# Designing a minibinder for a CXXC motif zinc binding protein

The starting design is a 70-residue minibinder that lays two of its strands against the target, a CXXC motif containing zinc binding protein from Mesangiospermae (possibly a single domain of it).

Starting design: NSIIIIEASKEPLDGGPKKTRPLRARLVSSTDKEVIIEIEGRRYRLEKDVPDSPGLRFVPLIKFKLKELN

Target: MVKFLLQITAELENLTDLQPQDGCDDPNFSYLFKLKCERCGEVSQRETCVSLNETVPLPVGKGTANLIQKCKFCERDGMIMMHPGRGKPLTQETSEARQFAPLMMFECRGYEPVDYKLVDILL

Predicted complex (target, then binder):
Amino acid sequence: MVKFLLQITAELENLTDLQPQDGCDDPNFSYLFKLKCERCGEVSQRETCVSLNETVPLPVGKGTANLIQKCKFCERDGMIMMHPGRGKPLTQETSEARQFAPLMMFECRGYEPVDYKLVDILL
Amino acid sequence: NSIIIIEASKEPLDGGPKKTRPLRARLVSSTDKEVIIEIEGRRYRLEKDVPDSPGLRFVPLIKFKLKELN
Repeated sequence: MVKFLLQITAELENLTDLQPQDGCDDPNFSYLFKLKCERCGEVSQRETCVSLNETVPLPVGKGTANLIQKCKFCERDGMIMMHPGRGKPLTQETSEARQFAPLMMFECRGYEPVDYKLVDILL
Repeated sequence: NSIIIIEASKEPLDGGPKKTRPLRARLVSSTDKEVIIEIEGRRYRLEKDVPDSPGLRFVPLIKFKLKELN
């Protein structure tokens, strides 16, 4: 399995601690990206949405994942597990140094996230 | 209640050229301690660095990056 860290930075003025409203580990905060199959190289047509509160049981054992999905082309199984406790608010000091703060860690098997984007809403 | 247009960018995973686009950010609330904004349906909280400062005028540049860990 491979670990990916989503990070954020911003230009802050007279502000600090940029973060999701209910914290970096908000179970309802969702992330959206496309997945590349490691076996056949096909990229999903639709974005995959994951959040901490969306879990499925592992096929074997007692654990869970946030996504289990077969590749539409080669049928290889893959999974995504989200790891809470890795995120930090973006401080003004980090912003002034033009550095990034971590938001969320994703651990992936069979897939590589390749085109994350912000989640669009209906307006 | 206010809607502002901000510039946002996403760092490409493959090191290609940066892309920016305008996004709608909504100022949801501003108190003496904090500001809540909404960007693409997601709410973020920022704390005021100095109590009773004028607050957020805008967050002109927000960047996201996805990094593979070794």

Binder strand 5 and the loop after it pair, backbone to backbone, with the target from Lys3 to Glu11. Strand 4 and its following loop do the same from target Asn14 to Gln21. Side chains from both strands rest on a largely hydrophobic target surface that includes Phe4, Ile8, Leu15, Leu18 and Phe29.

All structures here are modeled, and every binding outcome is a prediction drawn from them, not a measurement. Each round alters the current lead, the best design so far.

## Round 1: Y44Q/E68K

What is the expected binding outcome of Y44Q/E68K?

Result: Binding is predicted to diminish, so the starting design stays.

Binder Tyr44, on strand 4, lies against target Leu18, Gln19 and Phe29, while Glu68, on strand 5, meets target Val2 and Phe4. The variant cannot be placed reliably. Losing an aromatic ring from a hydrophobic patch is a plausible cause, but the charge reversal may contribute.

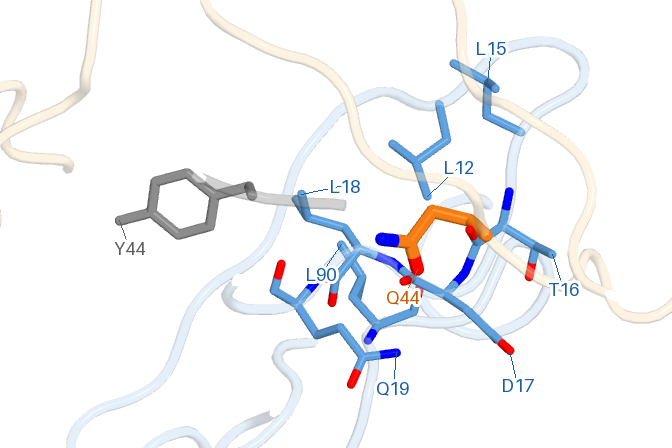
Y44Q is overlaid on the earlier pose, with the old side chain gray, the new one orange and target residues, including Leu18 and Gln19, blue. Throughout, dashed lines are the polar contacts of just the one model drawn; the discussion ignores those that don't recur across predictions.

## Round 2: K65R

Would you estimate that K65R improves, impairs or maintains predicted binding?

Result: It likely impairs predicted binding and is dropped.

On binder strand 5, Lys65 pairs with the backbone of target Gln7 and leans on Phe100. Arginine keeps the charge, yet no dependable pose emerges. Its broader tip may fit this spot less well.

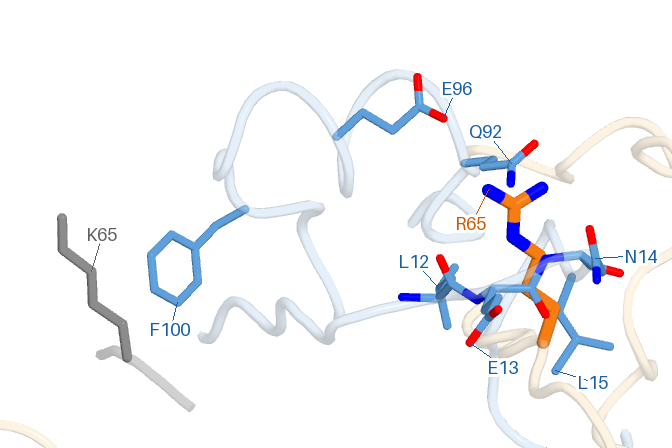
K65R is overlaid on the earlier pose, with target Gln92, Glu96 and Phe100.

## Round 3: K48V/V59Y

Would swapping the current lead for K48V/V59Y improve our hit?

Result: No, a predicted setback, and the lead stands.

Binder Lys48, on strand 4, only grazes target Asn14 and Leu15, as Val59, on strand 5, does target Ala10 and Glu11. The variant's placement is uncertain, and these faint contacts do not explain the loss.

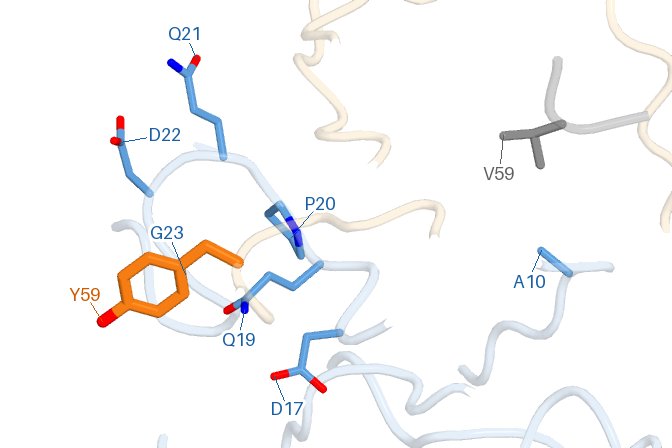
V59Y is overlaid on the earlier pose, with target Ala10, Asp17 and Gln19.

## Round 4: K65F/L69Y

What is the expected binding outcome of K65F/L69Y?

Result: Diminished binding is expected; neither substitution is kept.

Binder Lys65 lies against target Phe100. Leu69, in the binder's tail, bonds to the backbone of target Lys3 and touches Leu5 and Met105. With both made aromatic, the model finds no convincing arrangement. Either ring might be too bulky.

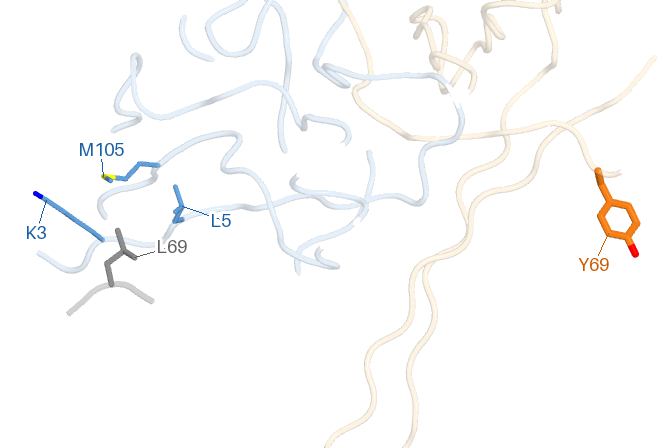
L69Y is overlaid on the earlier pose, with target Lys3, Leu5 and Met105.

## Round 5: P60A

Is P60A expected to improve, impair or maintain binding?

Result: It is predicted to improve binding greatly, and the variant becomes the current lead.

Pro60, on binder strand 5, merely rests against target Glu11. Ala60 makes a backbone hydrogen bond to it, taking over from binder Leu61. Proline lacks an amide hydrogen and restricts the backbone, so removing it plausibly lets the strand pair more comfortably. Binder Arg21 also gains a salt bridge to target Asp115, and binder Leu56 and Arg57 gain hydrogen bonds to target Asn14.

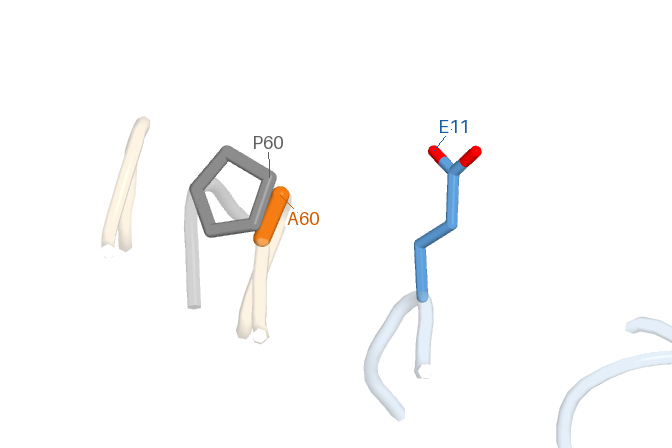
P60A is shown with target Glu11.

## Round 6: K10V/N70Q

Would swapping the current lead for K10V/N70Q improve our hit?

Result: Yes, a predicted improvement, and both substitutions carry forward.

Lys10, on binder strand 1, forms a salt bridge with target Asp115 and a hydrogen bond to the backbone of Tyr116. Valine keeps only the packing against Tyr116. Binder position 70 has no lasting contact either way. Elsewhere, binder Leu13 and Lys65 gain packing on target Phe4 and Gln7, while binder Arg21 loses its salt bridge and Phe64 its hydrogen bond. Valine's preference for strands may help, but neither substitution is tested alone.

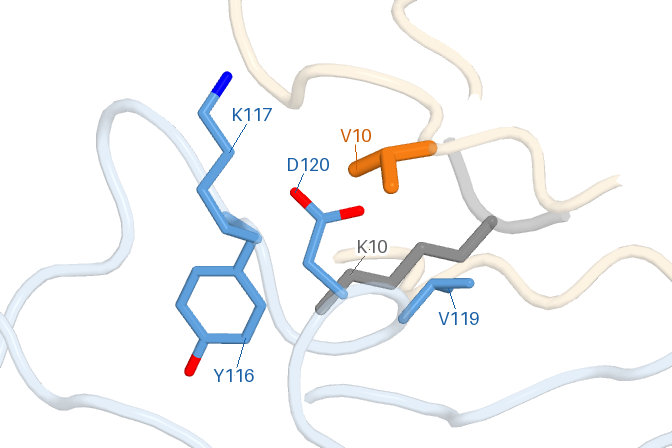
K10V is shown with target Tyr116 and Lys117, the old binder overlaid on the new pose.

## Round 7: E47D/K67S

What is the expected binding outcome of E47D/K67S?

Result: The prediction is diminished binding, so the pair is set aside.

Both binder positions keep their backbone pairing. Asp47, on strand 4, brings its negative charge close to target Asp17, while Ser67, on strand 5, adds a hydrogen bond to target Gln7. Binder Arg42 trades its bonds to target Ser30 for bonding to Lys117. Charge repulsion could contribute, though the two effects cannot be separated.

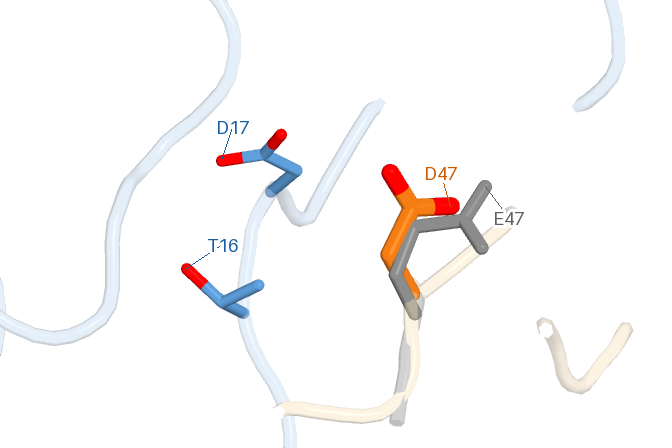
E47D is shown with target Thr16 and Asp17.

## Round 8: L46E

Would you estimate that L46E improves, impairs or maintains predicted binding?

Result: It is expected to impair binding severely, and leucine stays.

Leu46, on binder strand 4, nestles against target Leu15 and Leu18. The glutamate variant has no trustworthy pose, probably because burying a charge among leucines strips away its water without offering a polar partner.

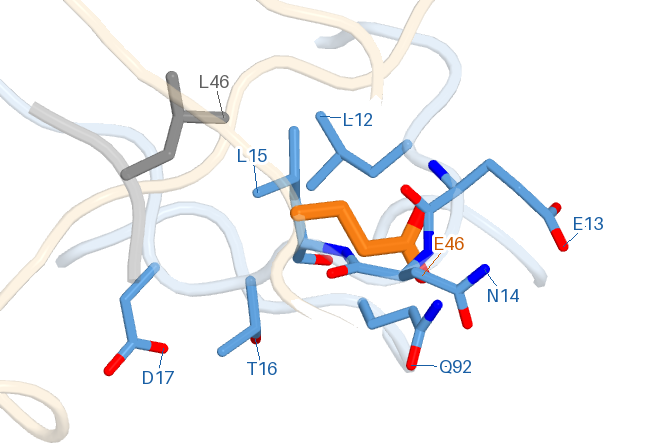
L46E is overlaid on the earlier pose, with target Leu15, Thr16 and Asp17.

## Round 9: F58N

Would swapping the current lead for F58N improve our hit?

Result: No, a large predicted setback; the lead is unchanged.

Phe58, on binder strand 5, lies across target Glu11 and Glu13 and pairs with the latter's backbone. With asparagine, the complex becomes uncertain. This small polar residue covers less surface and favors strands less, either of which could loosen the pairing.

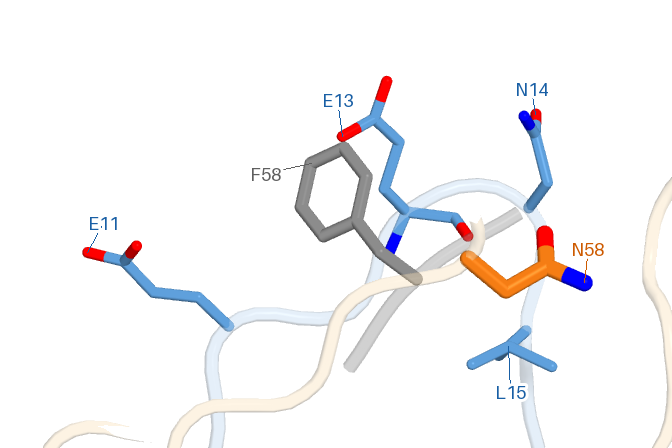
F58N is shown with target Glu11, Glu13, Asn14 and Leu15.

## Round 10: L66I

What is the expected binding outcome of L66I?

Result: Much diminished binding is predicted, so it is discarded.

Leu66, on binder strand 5, contacts target Leu6. Isoleucine is similarly hydrophobic, yet the variant cannot be positioned with confidence. It branches closer to the backbone, which suggests that this site is sensitive to shape.

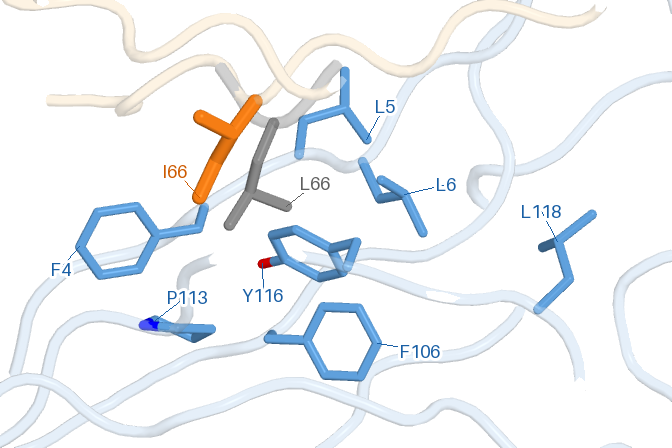
L66I is shown with target Phe4, Leu6, Pro113 and Tyr116.

## Round 11: S53E

Is S53E expected to improve, impair or maintain binding?

Result: It is predicted to improve binding greatly, giving a new current lead.

Ser53, in a binder loop, only brushes target Asn14, and Glu53 holds no persistent contact. The changes are nearby: binder Val50 now meets target Asn14, while binder Arg57 gains a salt bridge to target Glu13 and leaves Leu15. Hydrogen bonds to Asn14 also rearrange. The benefit may therefore be indirect, through a reshaped loop.

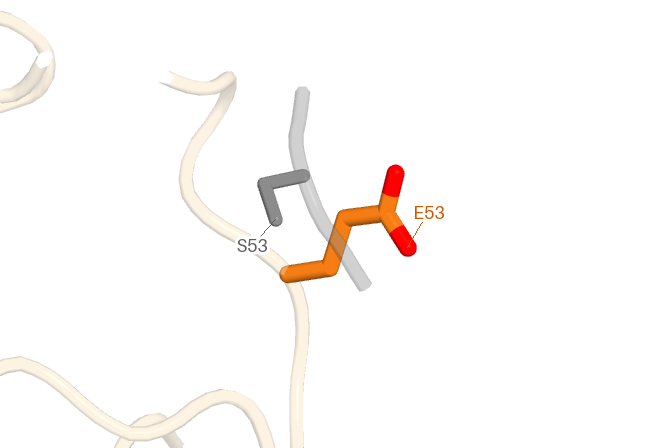
S53E is shown with the old binder overlaid on the new pose and no target residue near enough to draw.

## Round 12: Y44F/E68I

Would swapping the current lead for Y44F/E68I improve our hit?

Result: No, it is predicted to be a lateral change and is not adopted.

Binder Phe44 retains tyrosine's contacts with target Leu18, Gln19, Pro20 and Phe29 but loses Leu118. Binder Ile68 keeps target Phe4 and loses Val2. Most of the packing survives, which may be enough.

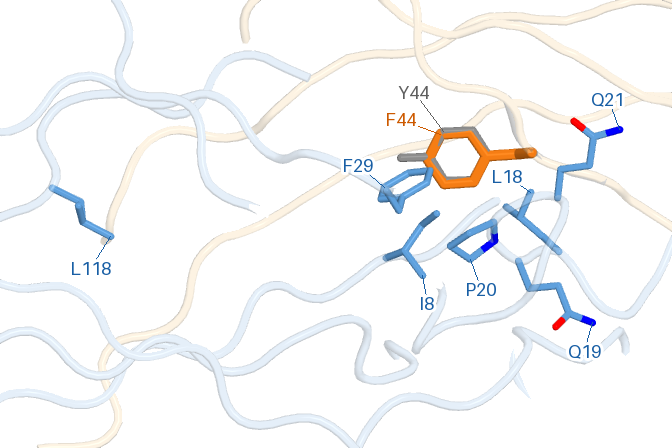
Y44F is shown with target Leu18, Pro20, Phe29 and Leu118.

## Round 13: V35Y

What is the expected binding outcome of V35Y?

Result: Binding is expected to diminish sharply, and valine stays.

Val35, on binder strand 3, scarcely reaches target Leu15. Tyrosine presses against it, as does binder Asp49 now, while binder Phe64 loses target Leu103. The contacts do not clearly explain so large a drop, though the ring may crowd its neighbors.

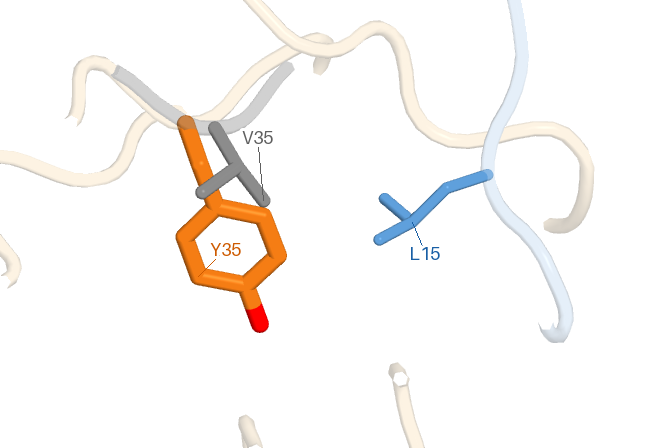
V35Y is shown with target Leu15.

## Round 14: D49L

Would you estimate that D49L improves, impairs or maintains predicted binding?

Result: It likely maintains predicted binding, and the lead stands.

In the binder loop after strand 4, both residues touch target Asn14 and bond to its backbone. Leucine also reaches target Leu15, Thr16 and Gln92, to no evident benefit. The backbone bond may matter more here than the side chain.

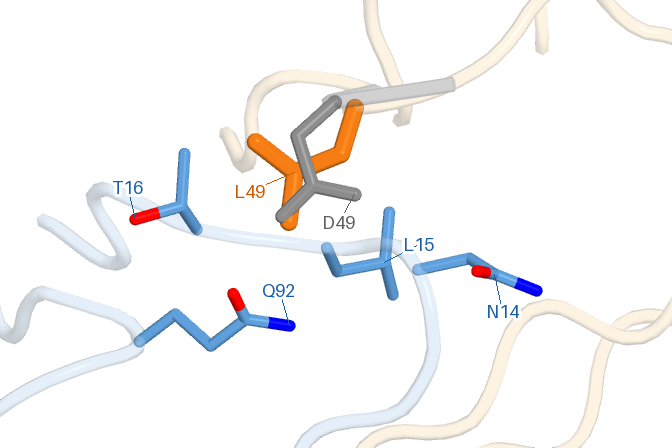
D49L is shown with target Asn14, Leu15, Thr16 and Gln92.

## Round 15: R26T

Would swapping the current lead for R26T improve our hit?

Result: No, the model calls it a lateral change, so arginine stays.

Neither residue at this position on binder strand 2 engages the target steadily, which probably explains why losing the charge matters so little.

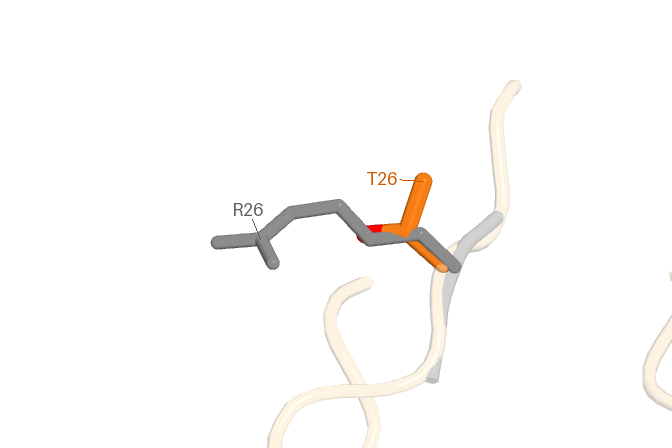
R26T is shown with no target residue near enough to draw.

## Round 16: R57K

What is the expected binding outcome of R57K?

Result: Predicted binding is essentially unchanged; the substitution is not carried forward.

On binder strand 5, lysine preserves Arg57's backbone hydrogen bond to target Asn14 but loses the salt bridge to Glu13. Binder Glu40 picks up target Val119. The bridge thus seems dispensable, and is unlikely to explain round 11 by itself.

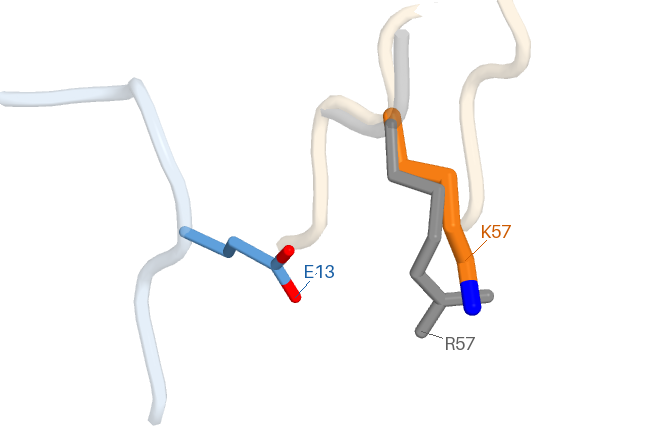
R57K is shown with target Glu13.

## Round 17: Y44F

Is Y44F alone expected to improve, impair or maintain binding?

Result: It is predicted to maintain binding, and tyrosine is retained.

The binder's ring again covers target Leu18, Gln19, Pro20 and Phe29 while giving up Leu118, so the hydroxyl appears unnecessary. Comparison with round 12 suggests that E68I is roughly neutral too.

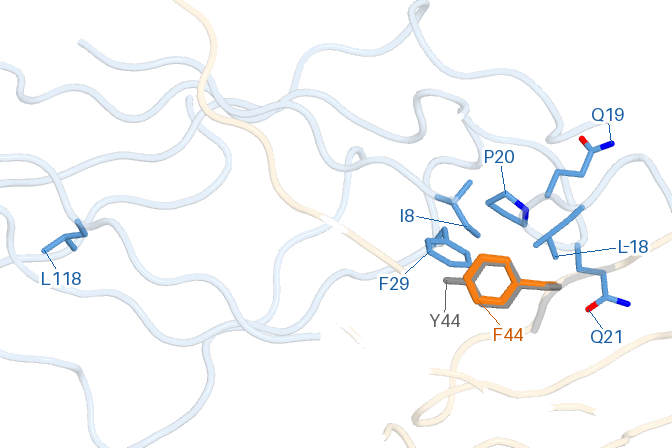
Y44F is shown with target Leu18, Gln19, Phe29 and Leu118.

## Round 18: R45I

Would swapping the current lead for R45I improve our hit?

Result: No, a lateral change is expected, and the lead holds.

On binder strand 4, isoleucine keeps Arg45's backbone pairing with target Gln19 and its contact with Gln21, but loses the packing against Gln19. Isoleucine suits strands, and preserving the pairing may suffice.

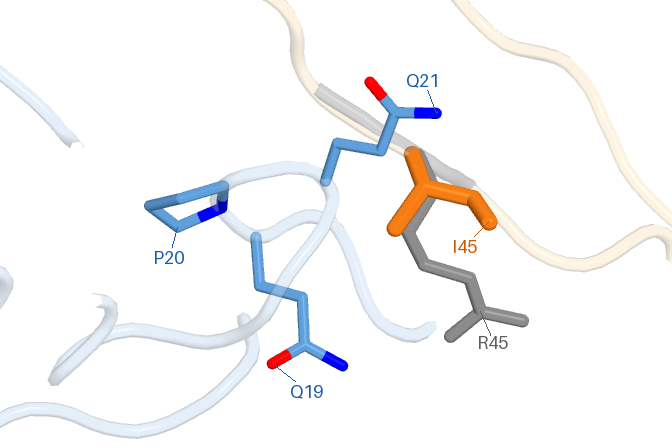
R45I is shown with target Gln19, Pro20 and Gln21.

## Round 19: L61W

What is the expected binding outcome of L61W?

Result: Binding is expected to be about the same, so leucine stays.

In the current lead, Leu61 on strand 5 once again pairs with the backbone of target Glu11 and rests against that residue. Tryptophan does the same, its larger ring apparently finding nothing more to grip.

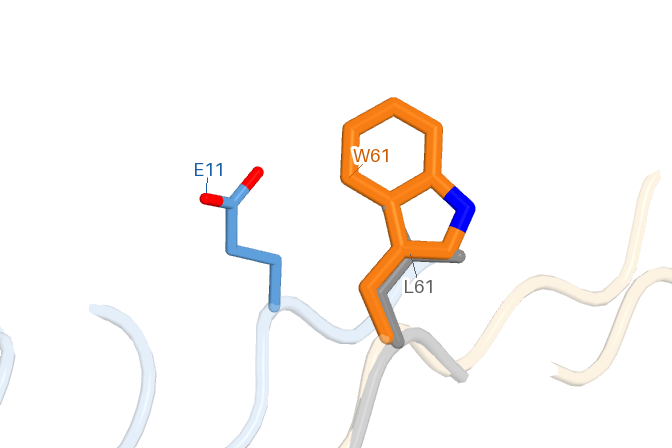
L61W is shown with target Glu11.

## The final design and what the target wants

The best design carries K10V/S53E/P60A/N70Q. Its interface is confidently modeled, and it is predicted to bind far better than the start.

Final design: NSIIIIEASVEPLDGGPKKTRPLRARLVSSTDKEVIIEIEGRRYRLEKDVPDEPGLRFVALIKFKLKELQ

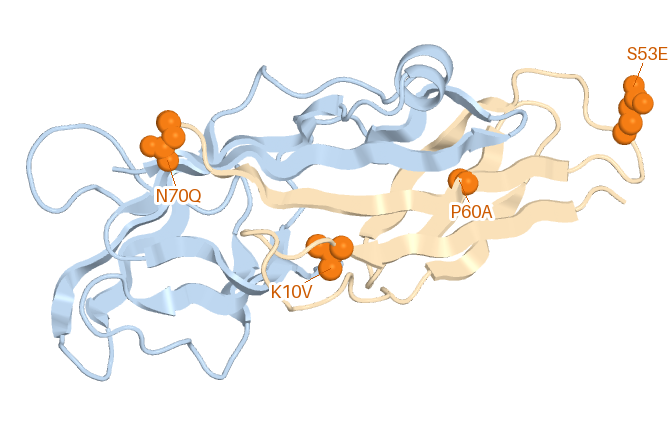
The final complex has the target in pale blue, the binder in pale orange and the side chains that differ from the start as orange spheres.

The predictions favor a binder whose strands 4 and 5 pair with the target backbone between Lys3 and Gln21. Alanine is strongly preferred to proline at binder position 60. Glutamate is strongly favored over serine at loop position 53, apparently indirectly, and Val10 with Gln70 helps as a pair.

Hydrophobic binder side chains appear to anchor that pairing: Leu46 against target Leu15 and Leu18, Phe58 now against target Asn14 and Leu15, and Leu66 against target Phe4, Leu6 and Pro113. Binder position 44 accepts tyrosine or phenylalanine beside target Phe29, and position 65 favors lysine over arginine beside target Phe100. Binder Ile62, Phe64 and Leu69 add packing, though none is tested alone.

The predictions argue against glutamate at binder position 46, asparagine at 58, isoleucine at 66 and tyrosine at 35. Positions 26, 45, 49, 57 and 61 tolerate the substitutions tried without gaining from them. Overall, the models favor regular backbone pairing and closely fitting hydrophobic side chains over added bulk.